A lone methionine stands out in this site on the protein with UniProt accession Q9V1V9. It sits on a helix among charged and aliphatic side chains, with leucine-bearing loops nearby.

Target sequence: MSFVVIITGIPGVGKSTITRLALQRTKAKFKLINFGDLMFEEAVKAGLVNHRDEMRKLPLEIQRDLQMKVAKKISEMARQQPILLDTHATIKTPHGYLLGLPYEVIKTLNPNFIVIIEATPSEILGRRLRDLKRDRDVETEEQIQRHQDLNRAAAIAYAMHSNALIKIIENHEDKGLEEAVNELVEILDLAVKEYA

The binder begins as this antibody Fv: VH: QVQLVQSGAEVKKPGASVKVSCETSGYTFTSYYISWVRQAPGHGLEWMGWISAYNGNTNYAQKLQGRVTMTTDTSTSTAYMELRSLRSDDTAVYYCARDRLYYYGMDVWGQGTLVTVSS VL: DIQMTQSPSSVSASVGDRVTITCRASQGISSWLAWFQHKPGKAPKLLIYAASSLQSGVPSRFSGSGSGTDFTLTISSLQPEDFATYYCQQADSFPYTFGQGTRLEIK

Backbone model:
């Protein structure tokens, strides 16, 4: 038996803050895993890279192999402890958006939930501008909304290949943080029955 | 059709070196590793090391460290394994194998090269 | 180094028999285990990778199972061409290590 929750959201939605607070409050002892971090660790072991910026240069066949090894590793860890998996549903490239998780990877992970953290485009833009004041290539509100729409579509596609439930959690600046954290805690607390 | 074709049998004296070649075809050479595995008479299989055809990085079995060198030539899609300071217990059949290291294993092997070390 | 221990060392069996070979790792190797068939004068042949995935072109009478430390290769109905030595190999960490081999012989 296992319990795997995928959490995703485009940059600026407040995902890391919500995640940190929810893990402090949940009754379940989740292990937080960043998929890309584990990919990097495996690539270093295999002598493929020395630095993280080399990861994007790896041939696609090698990247797919790493994804499968990481997915199997996470699946085995999930037998012992519930897993909160932080990953990107989409990856922006100069030529379009790449889906972050192939079918075989999603099937191997077999998530119970895919949680999508969202906010309004104006809230996301405001957060990005406060954090990245010198970045002249910031997305417009319209581009941000398109990115959230694609992220949601990717999550739906992943759910179609698993038994995962999709949960969209809105993180609004005025008082939505506490509500967002509580919604995530409710999901995470479901893991208690699986590991009692 | 993926093929790995190795160089022919060799007879060497103790203290000499041997260099075995492994010419590959039918796949993208730079997307894979080449592992080298040997089998001495009456013994099982022993992994010697790998070389990444992608970036030239190597990983050698510790007992062979300092005596083995693995290289590639991407222009000919060929891997090489050189073993120095040969001893009689290096007598073995030496195999190259295409390797992705992870999930898929060593899926295509060369025909083997017998190296005999005798005085 | 991860030690791989195969059992039994040899098996005497008849065509049509079900044969089971086991492999134990000295520490957890997840699912990173391969099975090879090796006949005299020929290169080893990959049968199973990732503990249970059947390699392309390998007959479906071969199957693998297990994870962690204990792994099994099963031949459901032995054929004349299956008489060979079988090796397990872990690919979780370097150096790769092989089991000592299991000889499958005609009864």
């Amino acid at each position: 038996m296992s319990f795997v929750v995928i959490i995703t959201g485009i940059p600026g939605v407040g995902k890391s803050t919500i995640t940190r607070l929810a893990l402090q409050r949940t009754k379940a002892k989740f292990k937080l895993i960043n998929f890309g971090d584990l990919m990097f660790e495996e690539a270093v072991k295999a002598g493929l890279v020395n630095h993280r910026d080399e990861m994007r240069k790896l041939p696609l066949e090698i990247q797919r192999d790493l994804q499968m090894k990481v997915a199997k590793k996470i699946s085995e860890m999930a037998r012992q402890q519930p897993i909160l998996l932080d990953t990107h549903a989409t990856i922006k490239t100069p030529h379009g958006y790449l889906l972050g998780l192939p079918y075989e990877v999603i099937k191997t992970l077999n998530p119970n939930f895919i949680v999508i953290i969202e906010a309004t485009p104006s809230e996301i833009l405001g957060r990005r501008l406060r954090d990245l004041k010198r970045d002249r290539d910031v997305e417009t509100e319209e581009q941000i909304q398109r990115h959230q729409d694609l992220n949601r579509a990717a999550a739906i596609a992943y759910a179609m290949h698993s038994n995962a439930l999709i949960k969209i959690i809105e993180n609004h600046e005025d008082k939505g943080l506490e509500e967002a954290v509580n919604e995530l805690v409710e999901i995470l607390d479901l893991a208690v029955k699986e590991y009692a | 059709q993926v093929q790995l074709v190795q160089s022919g049998a060799e007879v060497k004296k103790p203290g000499a070196s041997v260099k075995v070649s492994c010419e590959t075809s039918g796949y993208t050479f730079t997307s894979y590793y080449i592992s080298w595995v040997r089998q001495a008479p009456g013994h099982g299989l022993e992994w010697m090391g790998w070389i990444s055809a992608y970036n030239g990085n190597t990983n050698y079995a510790q007992k062979l460290q300092g005596r083995v060198t693995m290289t590639t030539d991407t222009s000919t899609s060929t891997a090489y394994m050189e073993l120095r300071s040969l001893r009689s217990d290096d007598t073995a059949v030496y195999y190259c194998a295409r390797d992705r290291l992870y999930y898929y294993g060593m899926d295509v092997w060369g025909q083997g090269t017998l190296v005999t070390v005798s005085s | 180094d991860i030690q791989m221990t195969q059992s039994p060392s040899s098996v005497s069996a008849s065509v049509g028999d079900r044969v089971t070979i086991t492999c134990r790792a000295s520490q957890g190797i997840s699912s990173w285990l391969a099975w090879f068939q090796h006949k005299p004068g020929k290169a080893p042949k990959l049968l199973i990778y990732a503990a249970s995935s059947l390699q392309s072109g390998v007959p479906s009478r071969f199957s693998g199972s297990g994870s962690g430390t204990d792994f099994t290769l099963t031949i459901s109905s032995l054929q004349p061409e299956d008489f060979a030595t079988y090796y397990c190999q872990q690919a979780d960490s370097f150096p790769y290590t092989f089991g000592q081999g299991t000889r499958l012989e005609i009864k």

Every structure and outcome here is computed, and none rests on a binding measurement. Binder residues carry the label VH or VL and are numbered sequentially along each chain. Each step alters the running best, initially the starting design, for which no reliable binding mode is predicted.

## Step 1

Problem: What does VH S31N + Y33G + L101F, spanning CDR-H1 and CDR-H3, do for the starting design?

Solution: It fares just as poorly in silico and is dropped. Neither design settles convincingly on the target, so there are no contacts to compare.

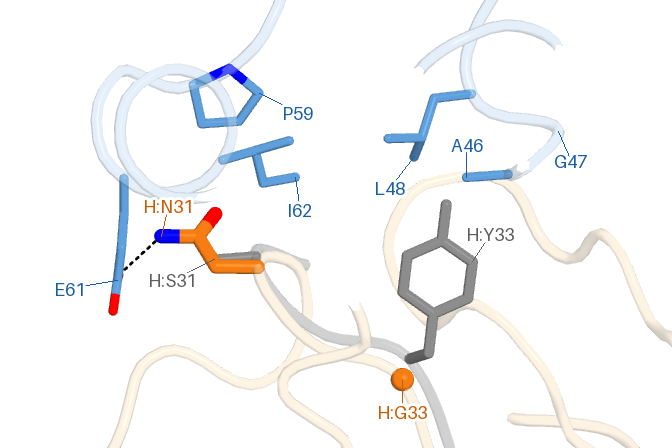
VH S31N and Y33G near target L48, E61 and I62, with old side chains gray, new ones orange and target residues blue. These views use one predicted model apiece and draw its polar contacts as dashes; the text goes by what most predictions agree on, which may be fewer bonds.

## Step 2

Problem: Does a histidine ring in CDR-H1 make a difference, in VH S31H + Y33G + L101F?

Solution: The prediction stays equally poor, and the starting design is retained. With histidine as with asparagine, the antibody's placement is uncertain.

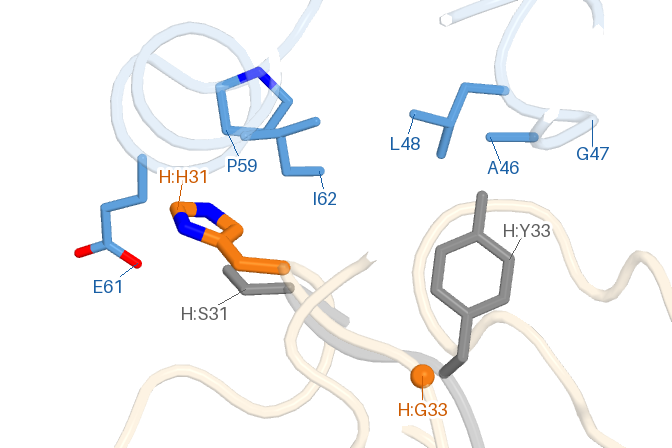
VH S31H and Y33G with target L48, P59, E61 and I62.

## Step 3

Problem: How does VH Y33G + L101F + VL A91H fare, with a larger, polar residue in CDR-L3?

Solution: It ties with the starting design in silico and is set aside. No dependable interface emerges.

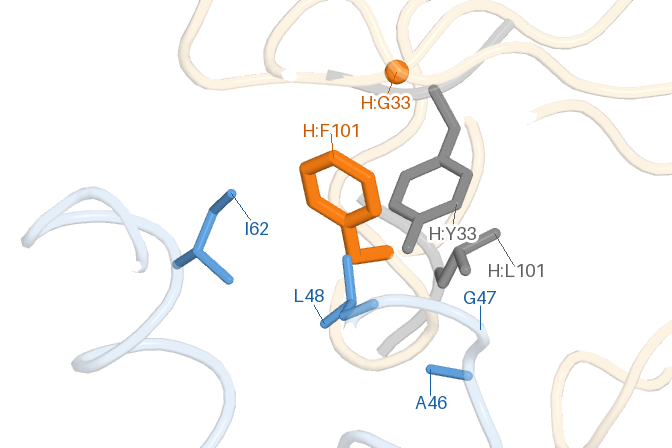
VH Y33G and L101F beside target A46, G47, L48 and I62.

## Step 4

Problem: What follows from VH Y33G + L101F + VL F94W, which enlarges a CDR-L3 ring?

Solution: Predicted binding is no better, so nothing carries forward. The binding mode remains unresolved, which leaves the individual substitutions hard to judge.

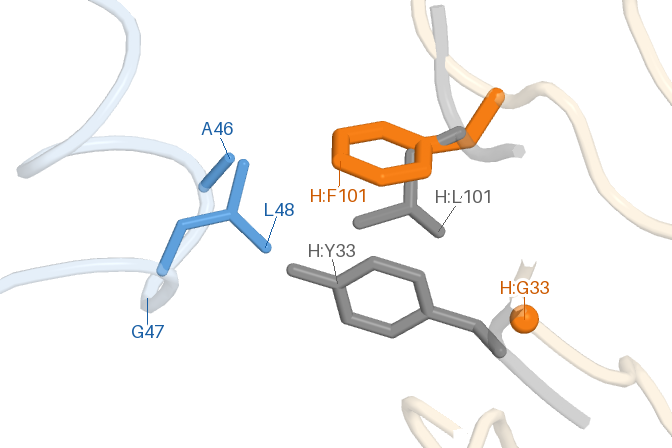
VH Y33G and L101F with target A46, G47 and L48.

## Step 5

Problem: What happens with VH Y33I alone, in CDR-H1?

Solution: It outperforms the starting design in silico by a wide margin and becomes the running best. A well-defined complex appears, with VH I33 resting against target I62. A compact aliphatic side chain probably fits this hydrophobic spot better than bulky tyrosine. Glycine would offer no such packing, though it appears only alongside other substitutions.

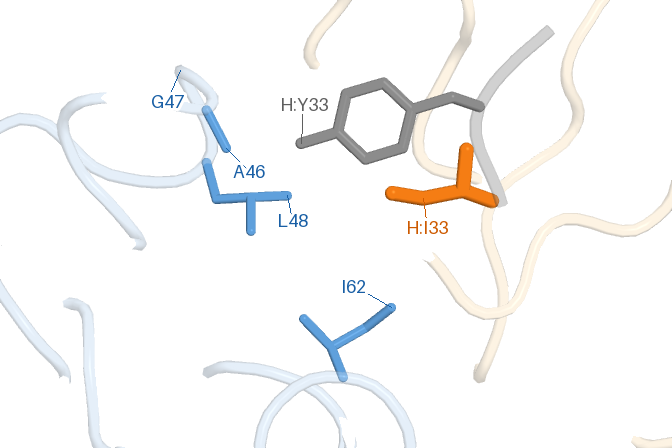
VH Y33I among target A46, G47, L48 and I62.

## Step 6

Problem: How do four conservative substitutions, VH I33L + S52T + N55S + VL Y96W, compare with the running best?

Solution: Together they are predicted to strengthen binding, and all are kept. VH L33 maintains the packing against target I62. In CDR-H2, VH T52 now grazes target L48 while VH S55 gives up a similarly faint contact. VL position 96 has no lasting target contact before or after.

Elsewhere, VH S31 meets target E61 and VH L101 meets target L48. VH N57 loses its hydrogen bond to the target L48 backbone, and VH Y103 leaves target K72. Better hydrophobic fit may explain the gain, but no single substitution can claim it.

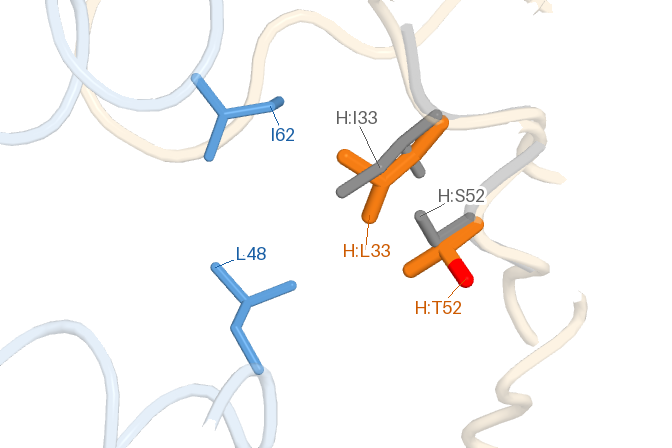
VH I33L and S52T with target L48 and I62.

## Step 7

Problem: What comes of trading a CDR-H1 ring for a small amide, VH Y32N?

Solution: Predicted binding hardly moves, and the tyrosine stays. VH Y32 lies against target E61, whereas asparagine only brushes E61 and I62. VL D92 also loses its salt bridge to target K69. New contacts may compensate: VH Y102 and the VL D92 backbone engage target K45, and VL S31 hydrogen-bonds to target E76.

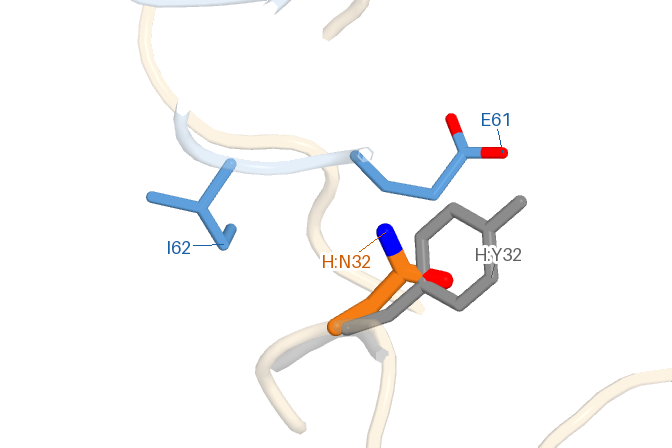
VH Y32N beside target E61 and I62.

## Step 8

Problem: VH Y54F + D99E removes a CDR-H2 hydroxyl and lengthens a CDR-H3 acid. What results?

Solution: The pair is predicted to weaken binding greatly and is discarded. VH F54 keeps tyrosine's packing against target L58 and P59 and adds I62. Neither acid at VH position 99 holds a target contact, but its neighbours shift. VH R100 moves its salt bridge from target E61 to D65, and VH L101 swaps packing against D65 for a backbone hydrogen bond. VH Y32 also leaves target E61. A rearranged CDR-H3 may be responsible, though this step cannot separate the substitutions.

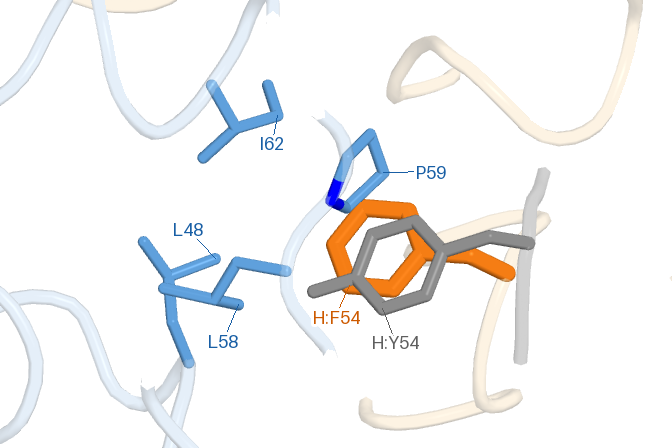
VH Y54F with target L48, L58, P59 and I62.

## Step 9

Problem: How does CDR-L1 respond to an aromatic residue, VL S31Y?

Solution: The variant outperforms the running best in silico and replaces it. Serine only skims target K72 and E76, while tyrosine packs against K72, plausibly along the lysine's hydrocarbon stem. VL W32 gains contact with target M68, and VH N57 regains its bond to the target L48 backbone. These gains apparently outweigh contacts lost by VH S31, L101 and Y102 with target E61, L48 and E42, respectively.

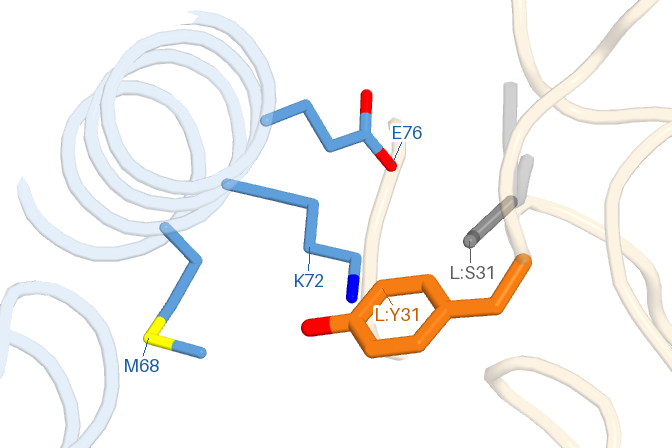
VL S31Y near target M68, K72 and E76.

## Step 10

Problem: What is the effect of VH N59K + VL Y31S, adding charge to CDR-H2 and returning serine to CDR-L1?

Solution: This design underperforms in silico and is dropped. VL S31 hydrogen-bonds to target E76 but gives up the packing against K72. VH K59 loses asparagine's hydrogen bond to the target A46 backbone, and other CDR-H2 contacts with target G47, L48 and L58 disappear. Renewed CDR-H3 contacts with target L48 and E42 seem insufficient to compensate. Both substitutions may contribute.

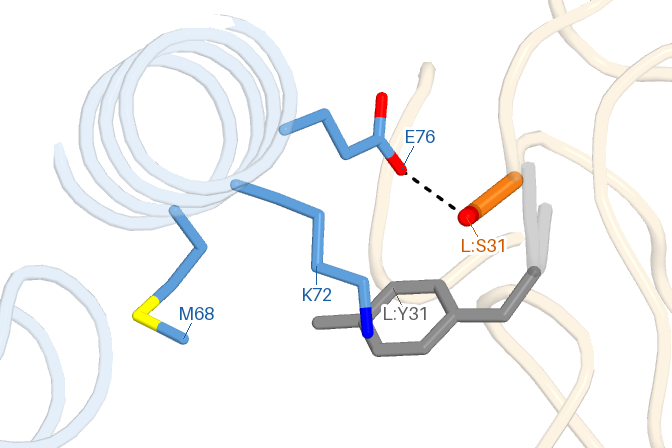
VL Y31S alongside target M68, K72 and E76.

## Step 11

Problem: Where does VH Y54F + M106L + VL A50D, altering CDR-H2, CDR-H3 and CDR-L2, leave the design?

Solution: It comes out about level in silico, so the running best stands. Unlike alanine, VL D50 reaches the target, forming a salt bridge with K72. However, VL Y31 and W32 lose their packing against target K72 and M68, respectively, perhaps cancelling the benefit. VH F54 again adds target I62, while VH position 106 makes no persistent target contact either way.

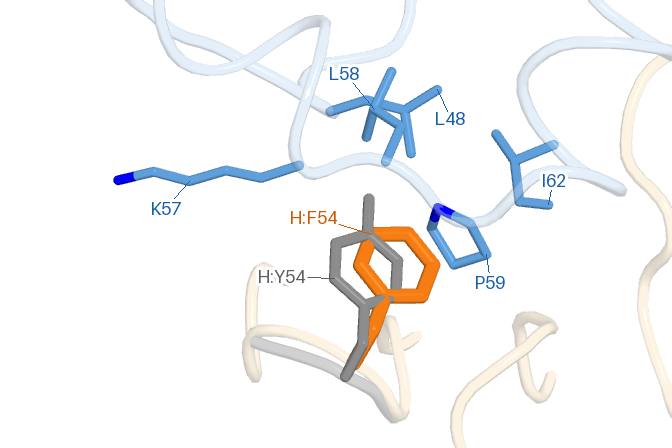
VH Y54F amid target L48, K57, L58, P59 and I62.

## Step 12

Problem: What happens when an acid replaces a CDR-H3 ring, VH Y102D?

Solution: The substitution is predicted to weaken binding sharply and is rejected. VH Y102 lies against target L66 and K69, and its backbone hydrogen-bonds to target D65. With aspartate, the complex can no longer be placed reliably. Likely causes are the lost aromatic surface and a negative charge brought close to target D65.

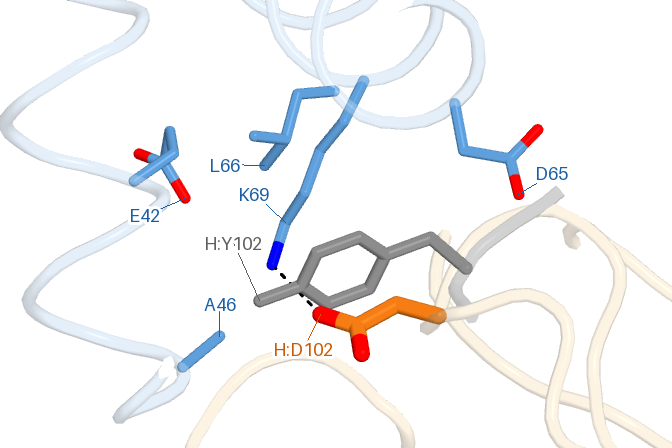
VH Y102D with target E42, D65, L66 and K69.

## Step 13

Problem: Does an extra methyl group in CDR-H1, VH S31T, matter?

Solution: Predicted binding is essentially unchanged, and serine stays. Threonine packs against target E61, where serine only grazes P59, E61 and I62. Meanwhile, the VH Y104 backbone loses its hydrogen bond to target D65, possibly an even trade.

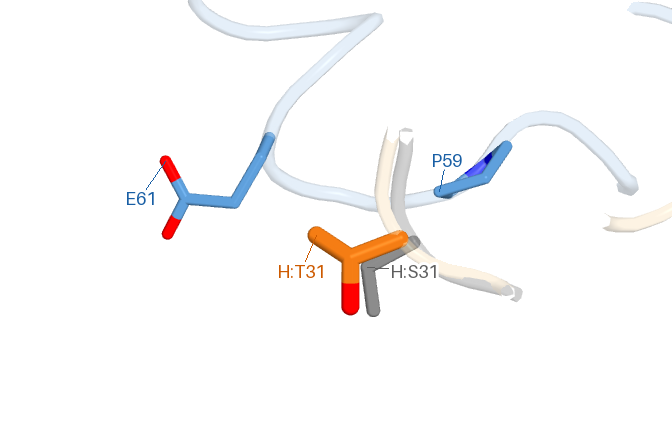
VH S31T beside target P59 and E61.

## Step 14

Problem: How does the combination VH S31T + Y54F perform?

Solution: It roughly matches the running best in silico and is not adopted. VH T31 packs against target E61 and VH F54 reaches target I62, but VH L33 leaves I62 and VH W50 leaves target G47 and L48. Packing seems merely redistributed. Comparison with step 13 suggests that VH Y54F is nearly neutral, making VH D99E the likelier cause of the drop in step 8.

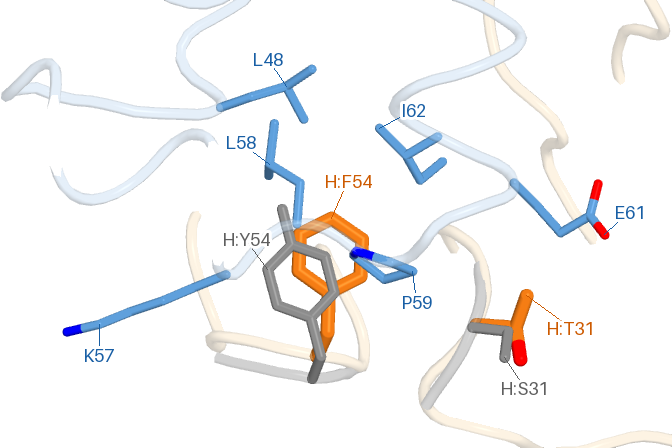
VH S31T and Y54F with target L58, P59, E61 and I62.

## Step 15

Problem: What does VH Y54F + N57R do, with a long, basic side chain in CDR-H2?

Solution: It is predicted to strengthen binding slightly, and both substitutions are kept. VH R57 preserves asparagine's hydrogen bond to the target L48 backbone, packs against L48 and V49, and forms a salt bridge with E54. VH F54 adds target I62, and VH S31 hydrogen-bonds to target E61. Arginine probably supplies the gain, given the earlier phenylalanine results, though it is never tested alone. Lost contacts from VH W50 to target G47 and VH N59 to target A46 may limit the benefit.

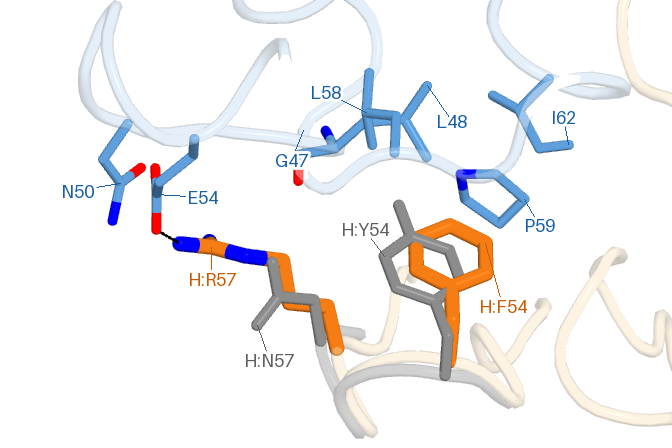
VH Y54F and N57R among target L48, E54, L58, P59 and I62.

## What the target wants

The overall best design comes from step 15 and far outperforms the start in silico. It carries VH Y33L + S52T + Y54F + N55S + N57R and VL S31Y + Y96W.

Final sequence: VH: QVQLVQSGAEVKKPGASVKVSCETSGYTFTSYLISWVRQAPGHGLEWMGWITAFSGRTNYAQKLQGRVTMTTDTSTSTAYMELRSLRSDDTAVYYCARDRLYYYGMDVWGQGTLVTVSS VL: DIQMTQSPSSVSASVGDRVTITCRASQGISYWLAWFQHKPGKAPKLLIYAASSLQSGVPSRFSGSGSGTDFTLTISSLQPEDFATYYCQQADSFPWTFGQGTRLEIK

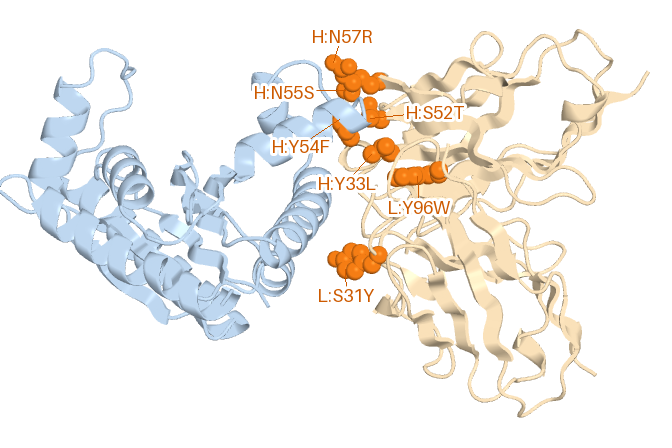
The whole final complex, with the target pale blue, the binder pale orange and side chains that differ from the start as orange spheres.

The predictions favor a medium-sized aliphatic residue at VH position 33, facing target I62, and either tyrosine or phenylalanine at VH position 54, over target L58 and P59. VH W50 covers target L48, and arginine at VH position 57 appears modestly helpful, combining loop packing with a salt bridge to target E54.

Along the helix, the backbones of VH Y102, Y103 and Y104 hydrogen-bond to target D65, while VH L101, Y102 and Y103 together cover target L66, M68 and K69. The predictions also favor tyrosine at VL position 31 against target K72, beside VL W32. VL S30 and D92 supply polar partners for target E76 and K69.

They argue against tyrosine at VH position 33, aspartate at VH position 102 and, less certainly, lengthening VH D99. An added salt bridge or hydrogen bond brings no clear predicted gain in the variants that also give up aromatic packing against target K72.